# Nanobody mutations against an archaeal archease

The target was protein archease from Archaea: MDYIYLDHTADAMFEAYGKTMEEAFSNSAKAMFNILVDIKKVKKEHKIVFSLSASTHEKLLFDFLSELLFYLDTEFLLFSKFEIKITKGLKLECVAFGDKAINYETKGDVKAMTYNEMSISKSKEGIKIRAVVDI

The starting nanobody, numbered sequentially along its chain: EVQLVESGGGLVQPGGSLRLSCAASGRTVSSYHMGWFRQAPGQEREFVALIAARSDATDYSDSAKGRFTISRDNAKNTVYLQMNSLKPEDTGVYFCAARERYLSRNYYWGQGTQVTVSS

Modelled complex:
Amino acid sequence: MDYIYLDHTADAMFEAYGKTMEEAFSNSAKAMFNILVDIKKVKKEHKIVFSLSASTHEKLLFDFLSELLFYLDTEFLLFSKFEIKITKGLKLECVAFGDKAINYETKGDVKAMTYNEMSISKSKEGIKIRAVVDI
Amino acid sequence: EVQLVESGGGLVQPGGSLRLSCAASGRTVSSYHMGWFRQAPGQEREFVALIAARSDATDYSDSAKGRFTISRDNAKNTVYLQMNSLKPEDTGVYFCAARERYLSRNYYWGQGTQVTVSS
């Protein structure tokens, strides 16, 4: 087993890694969607394009993951691939690829993003994101 | 909280049509993803149709596509299932359901209405 859930939590926590902030954000989104479905099975038949900006990387991450949950709820899409650009001024552009959720057997729900225990760490080895979602 | 009451079931011949209604009280239907499920004797309850909260997006099971239409009338706080070209395998109890998020497993259920398709 590559992970465990703590007895006392109603939430899910993950760590996501990347050599760039964009890669770490992408892997965070994959981690979140893998809570909902086996992401390896989700085809890339549909796409959504959006842009965001924020004052901090943490707020940008929160808004980014929350936006993806919004599209799941309003467009019935599960996403499996993310093309992300983050430019100066913390402006994020995303193309998210996925498929209609009705085509897949799902294994959970994510009610919302949280700021609980959120951290973004930078080192010589790359970016590490820790985040908690309300399930 | 939200209370759901189905109506419009009955006995119909193969090839016929029925329109099911789901009247909601306590809460507004547009606040929920509203759906229809059905259950034949000895079988598990199965998904039929869904209409999204706050949008007009819909999903249908393979067996319902092309024959059934889900719709919502916000003024009457009511959701409908128009069922055309009915077949004996459509026989069962039809339940209206409401949920707050698309993938939520927490449903508010009606008590169901019987649909029987036989000659």

All structures and binding effects described here came from computation, not from measurement.

## 1. S104Y

The first mutant changed the binder's Ser104, in CDR3, which only grazed the target's Asp109. The predicted effect was negative, and the starting design remained the running best. The model could not place this mutant reliably, perhaps because the tyrosine ring needed more room than serine.

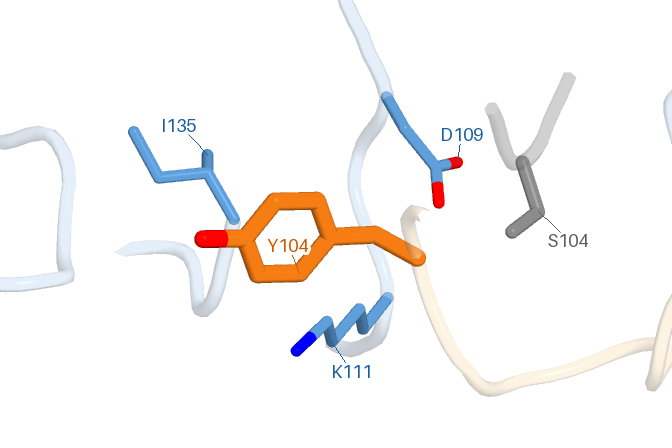
S104Y overlaid on the earlier pose near target Asp109, Lys111 and Ile135, with the old side chain gray, the new one orange and target residues blue. Only one of the repeated predictions is pictured each time, with dashes for its possible hydrogen bonds; only those that persist from model to model count as bonds in the text.

## 2. V29F/D56S

Neither Val29 in the binder's CDR1 nor Asp56 in CDR2 touched the target consistently. The modelled interaction got much stronger, and this mutant became the running best. The new residues made no lasting contacts either, but binder Ala57 now met target Glu75, while binder Asp59 lost its salt bridge to target Lys100. Removing a negative charge near Glu75 may have helped, though neither mutation was tested alone.

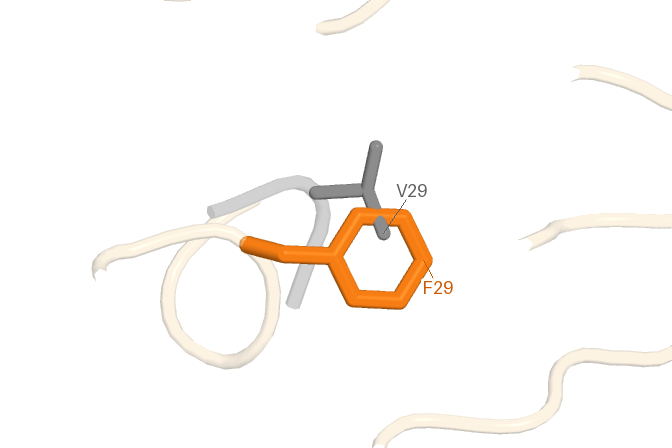
V29F, with no target residue close enough to draw.

## 3. L50I/D59N

In the binder's CDR2, Leu50 lay against the target's Phe76, and Asp59 against both Phe76 and Ile102. These conservative swaps brought a large predicted loss, with no dependable binding mode. The fit around Phe76 may be sensitive to even small changes in branching or charge.

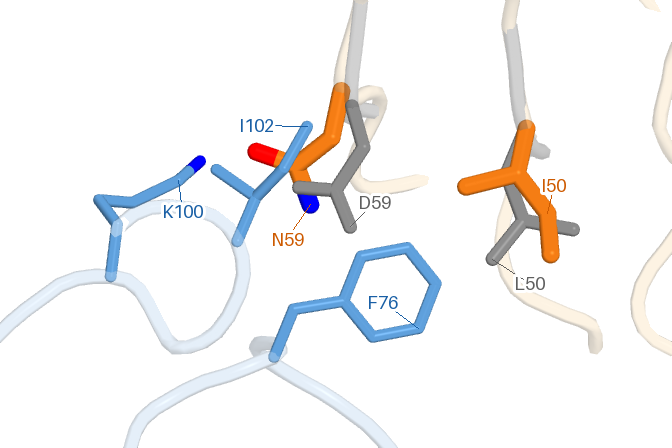
L50I/D59N overlaid on the earlier pose, with target Phe76, Lys100 and Ile102.

## 4. S104I

The binder's Ser104 still just brushed target Asp109. With isoleucine there, the nanobody was far less likely to bind, by the model. Ile104 kept that faint contact, but binder Arg101 lost its salt bridge to Asp109, and binder Leu103 left target Thr106. Together with the tyrosine result, this suggested that bulk here disturbs neighbouring CDR3 residues.

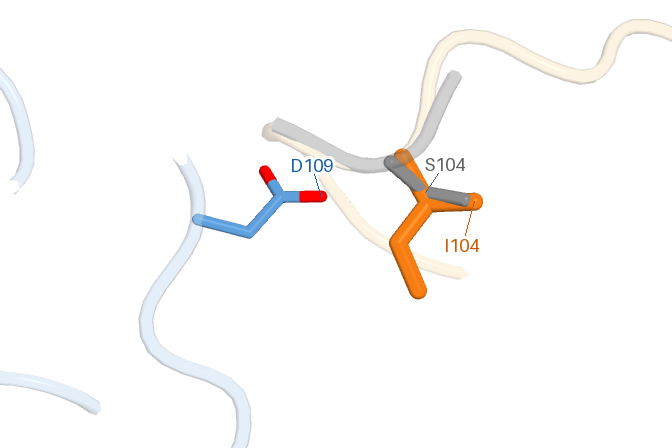
S104I beside target Asp109.

## 5. S55E/Y102G

Binder Ser55, in CDR2, hydrogen-bonded to the backbone of target Thr74. Binder Tyr102, in CDR3, rested against the target's Leu72, Phe76 and Ala101, and its backbone hydrogen-bonded to target Asp73. The predicted effect was strongly negative, leaving the complex uncertain. Glycine removed a well-connected ring and glutamate added charge near an acidic stretch, so either could have been responsible.

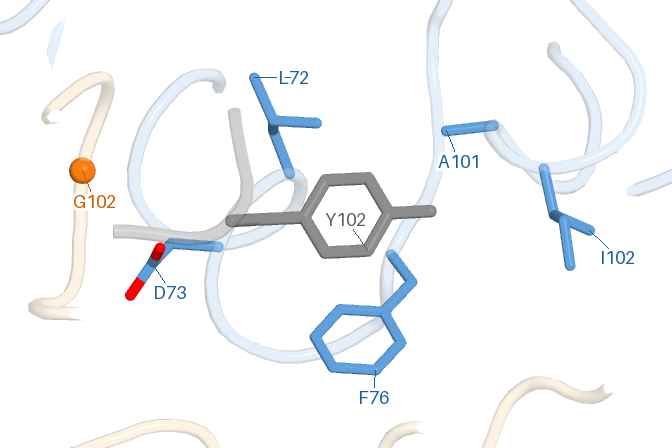
Y102G overlaid on the earlier pose, with target Leu72, Asp73, Phe76 and Ala101.

## 6. R54V/Y102R

The binder's Arg54, in CDR2, formed a salt bridge with target Asp73, close to where binder Tyr102 sat. The modelled interaction got much weaker, and no clear arrangement emerged. Valine could not pair with the aspartate, and flexible, charged arginine was probably a poor substitute for a ring among nonpolar neighbours.

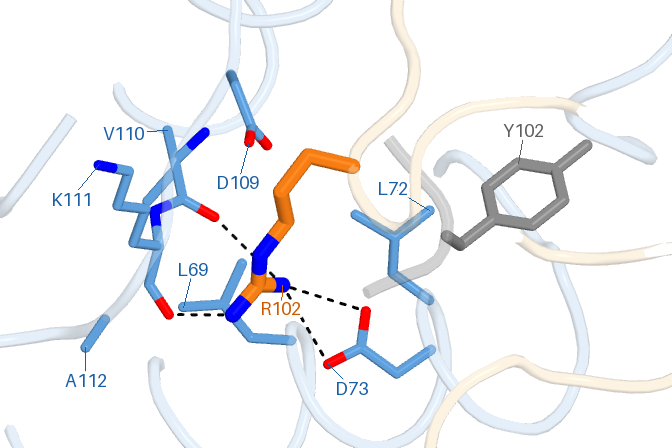
Y102R, with target residues including Leu72, Asp73, Asp109 and Lys111.

## 7. R54Y/S55D

This mutant replaced binder Arg54 and Ser55, the partners of target Asp73 and Thr74. A large predicted loss followed, with the nanobody's position unresolved. Losing a positive charge and adding a negative one plausibly made CDR2 less suited to the target's acidic Asp73 and Glu75.

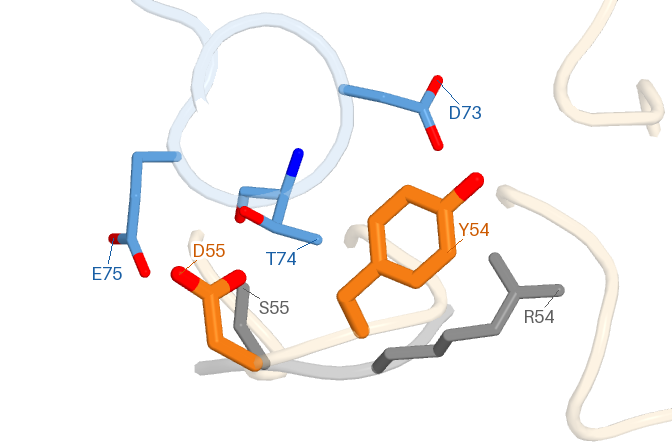
R54Y/S55D overlaid on the earlier pose, with target Asp73, Thr74 and Glu75.

## 8. S55R/D59V

Binder Ser55 bonded to the target's Thr74 backbone, while binder Asp59 touched target Phe76 and Ile102. By the model, this mutant was much less likely to bind, and it had no trustworthy placement. Arginine near acids and valine near nonpolar groups both sounded reasonable, so poor shape may have outweighed suitable chemistry.

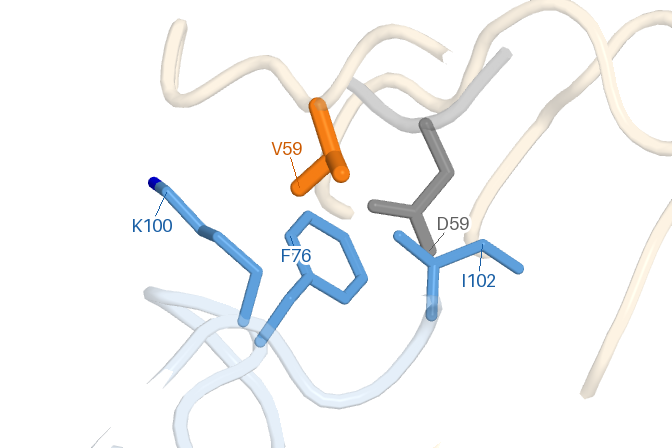
D59V, with target Phe76, Lys100 and Ile102.

## 9. S55A/A57I

Here the binder's Ser55, partner of target Thr74, changed along with its CDR2 neighbour Ala57, which nestled against target Glu75 and Phe76. The predicted effect was sharply negative, and the docking was uncertain. Isoleucine may have been too large for the space that alanine's methyl group filled, although the pairing left that unproven.

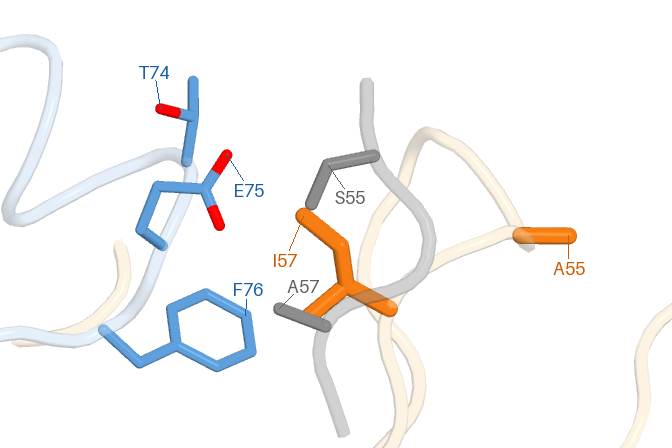
S55A/A57I, with target Thr74, Glu75 and Phe76.

## 10. R54H/L103R

Binder Arg54 paired with target Asp73, and binder Leu103, in CDR3, leaned on the target's Leu36, Thr106 and Asp109. The result was a large predicted loss, without a reliable complex. Histidine is shorter than arginine and mostly neutral, while Arg103 probably brought charge into a partly nonpolar site.

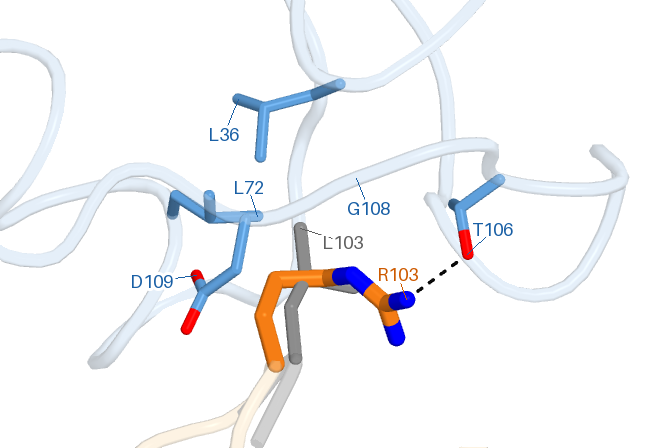
L103R, with target Leu36, Leu72, Thr106 and Asp109.

## 11. T58N/Y102R

The backbone of binder Thr58, in CDR2, hydrogen-bonded to target Lys100, and binder Tyr102 lay among target Leu72, Phe76 and Ala101. The modelled interaction weakened greatly, and no binding mode stood out. Asparagine could in principle have kept a backbone bond, so suspicion fell on Arg102, now seen in two losing mutants.

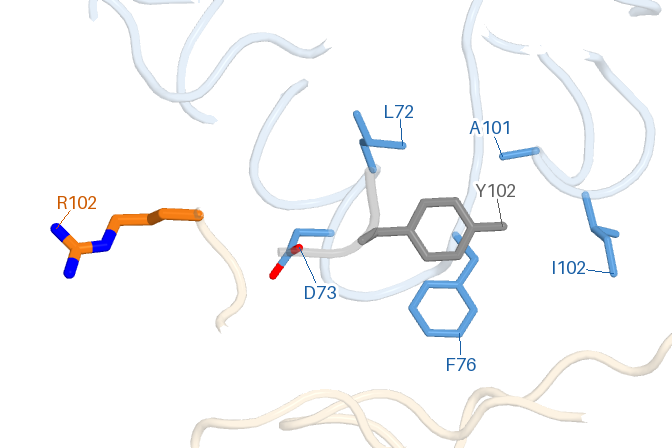
Y102R overlaid on the earlier pose, with target Leu72, Asp73, Phe76 and Ala101.

## 12. R101Y/L103K

In the binder's CDR3, Arg101 made a salt bridge to target Asp109 and ran alongside target Lys111, while Leu103 touched target Leu36, Thr106 and Asp109. This mutant was far less likely to bind, by the model, and could not be positioned with confidence. Moving the positive charge along the loop probably sacrificed both an ion pair and a nonpolar contact.

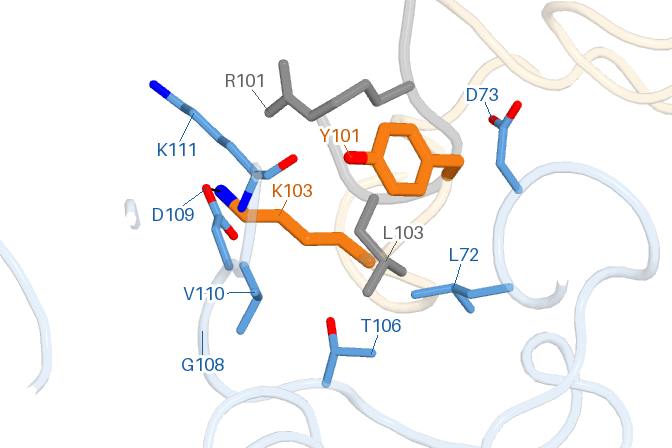
R101Y/L103K, with target residues including Leu72, Thr106, Asp109 and Lys111.

## 13. D59G/R101D

Binder Asp59 sat against target Phe76 and Ile102, and binder Arg101 paired with target Asp109. The predicted effect was heavily negative, and the interface became ill-defined. Glycine left no side chain to pack, and reversing the charge at 101 likely turned attraction to Asp109 into repulsion.

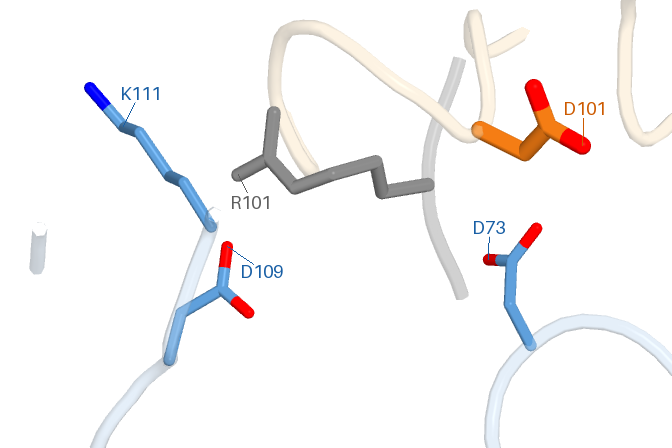
R101D overlaid on the earlier pose, with target Asp73, Asp109 and Lys111.

## 14. L50N/L103V

Two binder leucines changed: Leu50, against target Phe76, and Leu103, against target Leu36, Thr106 and Asp109. The modelled interaction got far weaker, with no convincing arrangement. Asparagine is polar and valine is short, so both may have lost nonpolar contact that leucine supplied.

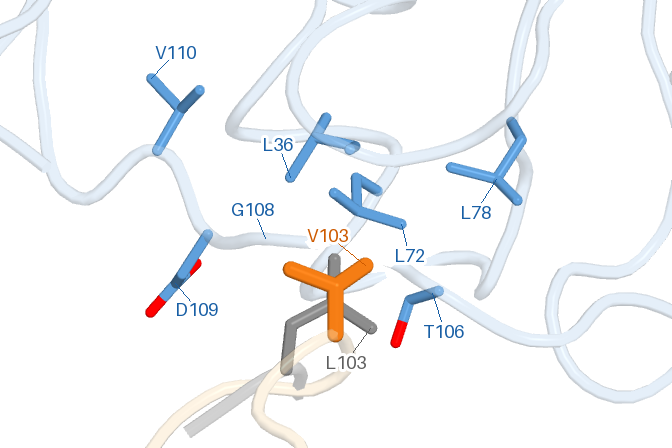
L103V, with target residues including Leu36, Leu72, Thr106 and Asp109.

## 15. S31D/Y102F

Binder Ser31, in CDR1, had no regular target partner, whereas binder Tyr102 touched target Leu72, Asp73, Phe76 and Ala101. The pair produced a large predicted loss. Yet Phe102 kept those contacts, including the backbone hydrogen bond, Asp31 stayed clear of the target, and binder Asp59 regained its salt bridge to target Lys100. The contacts did not explain the loss, which could have come from the missing hydroxyl or the added charge.

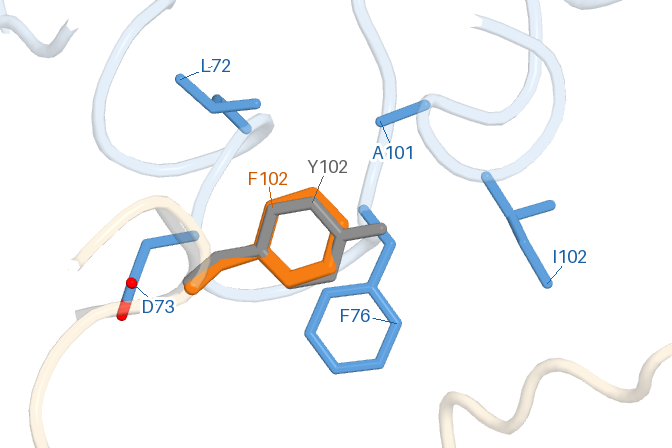
Y102F, with target Leu72, Asp73, Phe76 and Ala101.

## 16. R99V

The binder's Arg99, in CDR3, had no persistent contact with the target. Valine there gave a predicted gain, and the mutant became the running best, retaining V29F/D56S. Val99 also stayed off the target, but binder Tyr102 now pressed against target Asp73, and binder Leu103 left target Thr106 and Asp109. The benefit was probably indirect, through the way CDR3 settled.

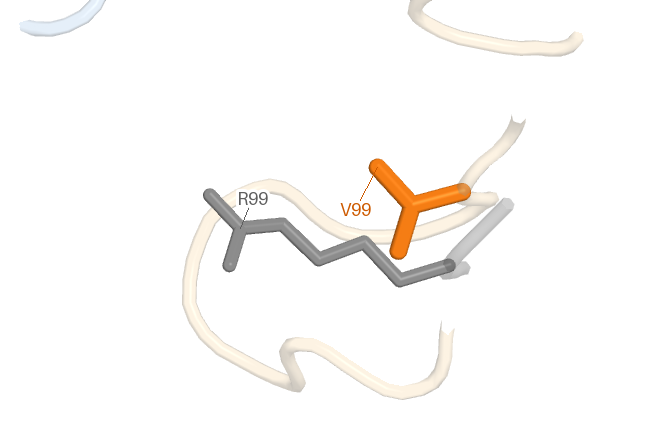
R99V, with no target residue near enough to draw.

## 17. L103A/S104T

Binder Leu103 now rested on target Leu72, and binder Ser104 skimmed target Asp109. The mutant was much less likely to bind, by the model, and its placement was unreliable. Alanine may have fallen short of Leu72, while threonine added bulk where larger residues had already fared badly.

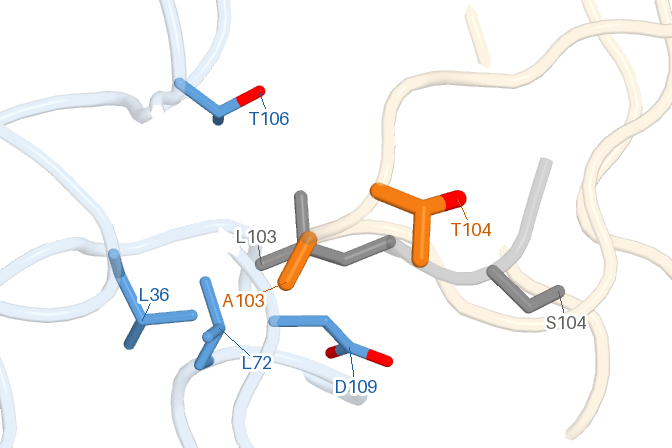
L103A/S104T, with target Leu36, Leu72, Thr106 and Asp109.

## 18. S55A/N106D

Binder Ser55 hydrogen-bonded to the target's Thr74 backbone, while binder Asn106, in CDR3, had no stable partner on the target. The predicted effect was positive, making this the running best. Neither new residue held a target contact, but binder Ser56 took over the bond to Thr74, and binder Arg101 lost a hydrogen bond to the target's Val110 backbone. Ser55 thus appeared dispensable, pointing toward Ile57 as the problem in mutant 9, though the gain could not be assigned to either mutation.

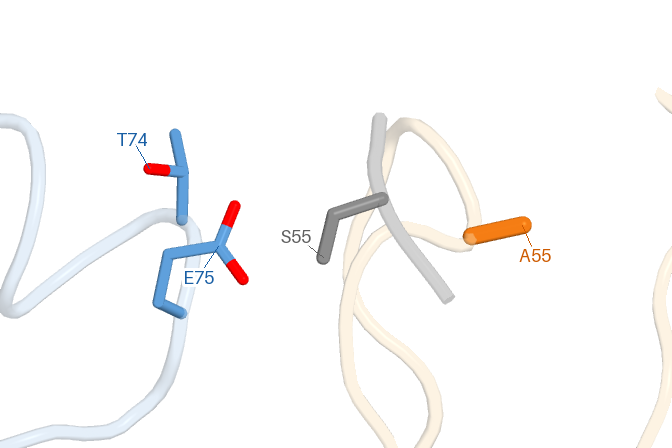
S55A, with target Thr74 and Glu75.

## What the target wants from a binder

The best design overall carried V29F/S55A/D56S/R99V/N106D. It was far more likely to bind than the start, by the model, and its interface was predicted with confidence.

Its sequence was: EVQLVESGGGLVQPGGSLRLSCAASGRTFSSYHMGWFRQAPGQEREFVALIAARASATDYSDSAKGRFTISRDNAKNTVYLQMNSLKPEDTGVYFCAAVERYLSRDYYWGQGTQVTVSS

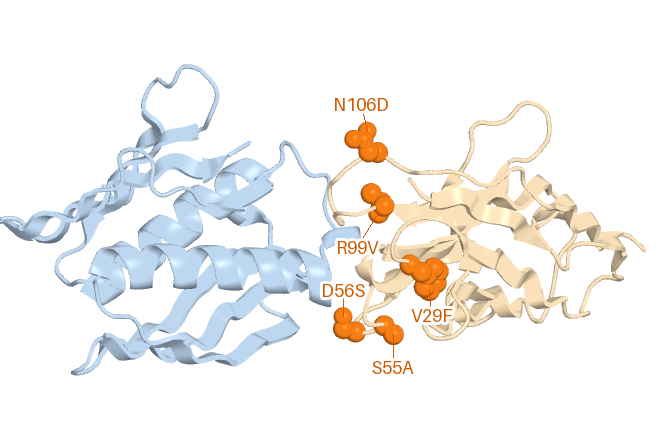
The final complex, with the target pale blue, the binder pale orange and the side chains that differ from the start as orange spheres.

The predictions favored surrounding the target's Phe76 with the binder's His33, Leu50, Ala52, Ala57, Asp59 and Tyr102, apparently with an aromatic ring at 102 and a small side chain at 57. Nonpolar binder residues Phe47 and Leu103 covered target Ile102 and Leu72, respectively. Binder Arg54 stayed, though it ended against target Phe70 instead of pairing with Asp73.

Among polar contacts, the favored design used the binder's positive Arg101 against target Asp109, His33 and the Tyr102 backbone against target Asp73, Ser56 against the target's Thr74 backbone, and the Thr58 backbone against target Lys100.

The predictions argued against bulk at binder position 104 and, less firmly because those mutations came in pairs, against replacing Leu50, Arg54, Asp59, Arg101, Tyr102 or Leu103. They favored preserving this core and adjusting its surroundings, since every predicted gain involved a position that had no consistent target contact.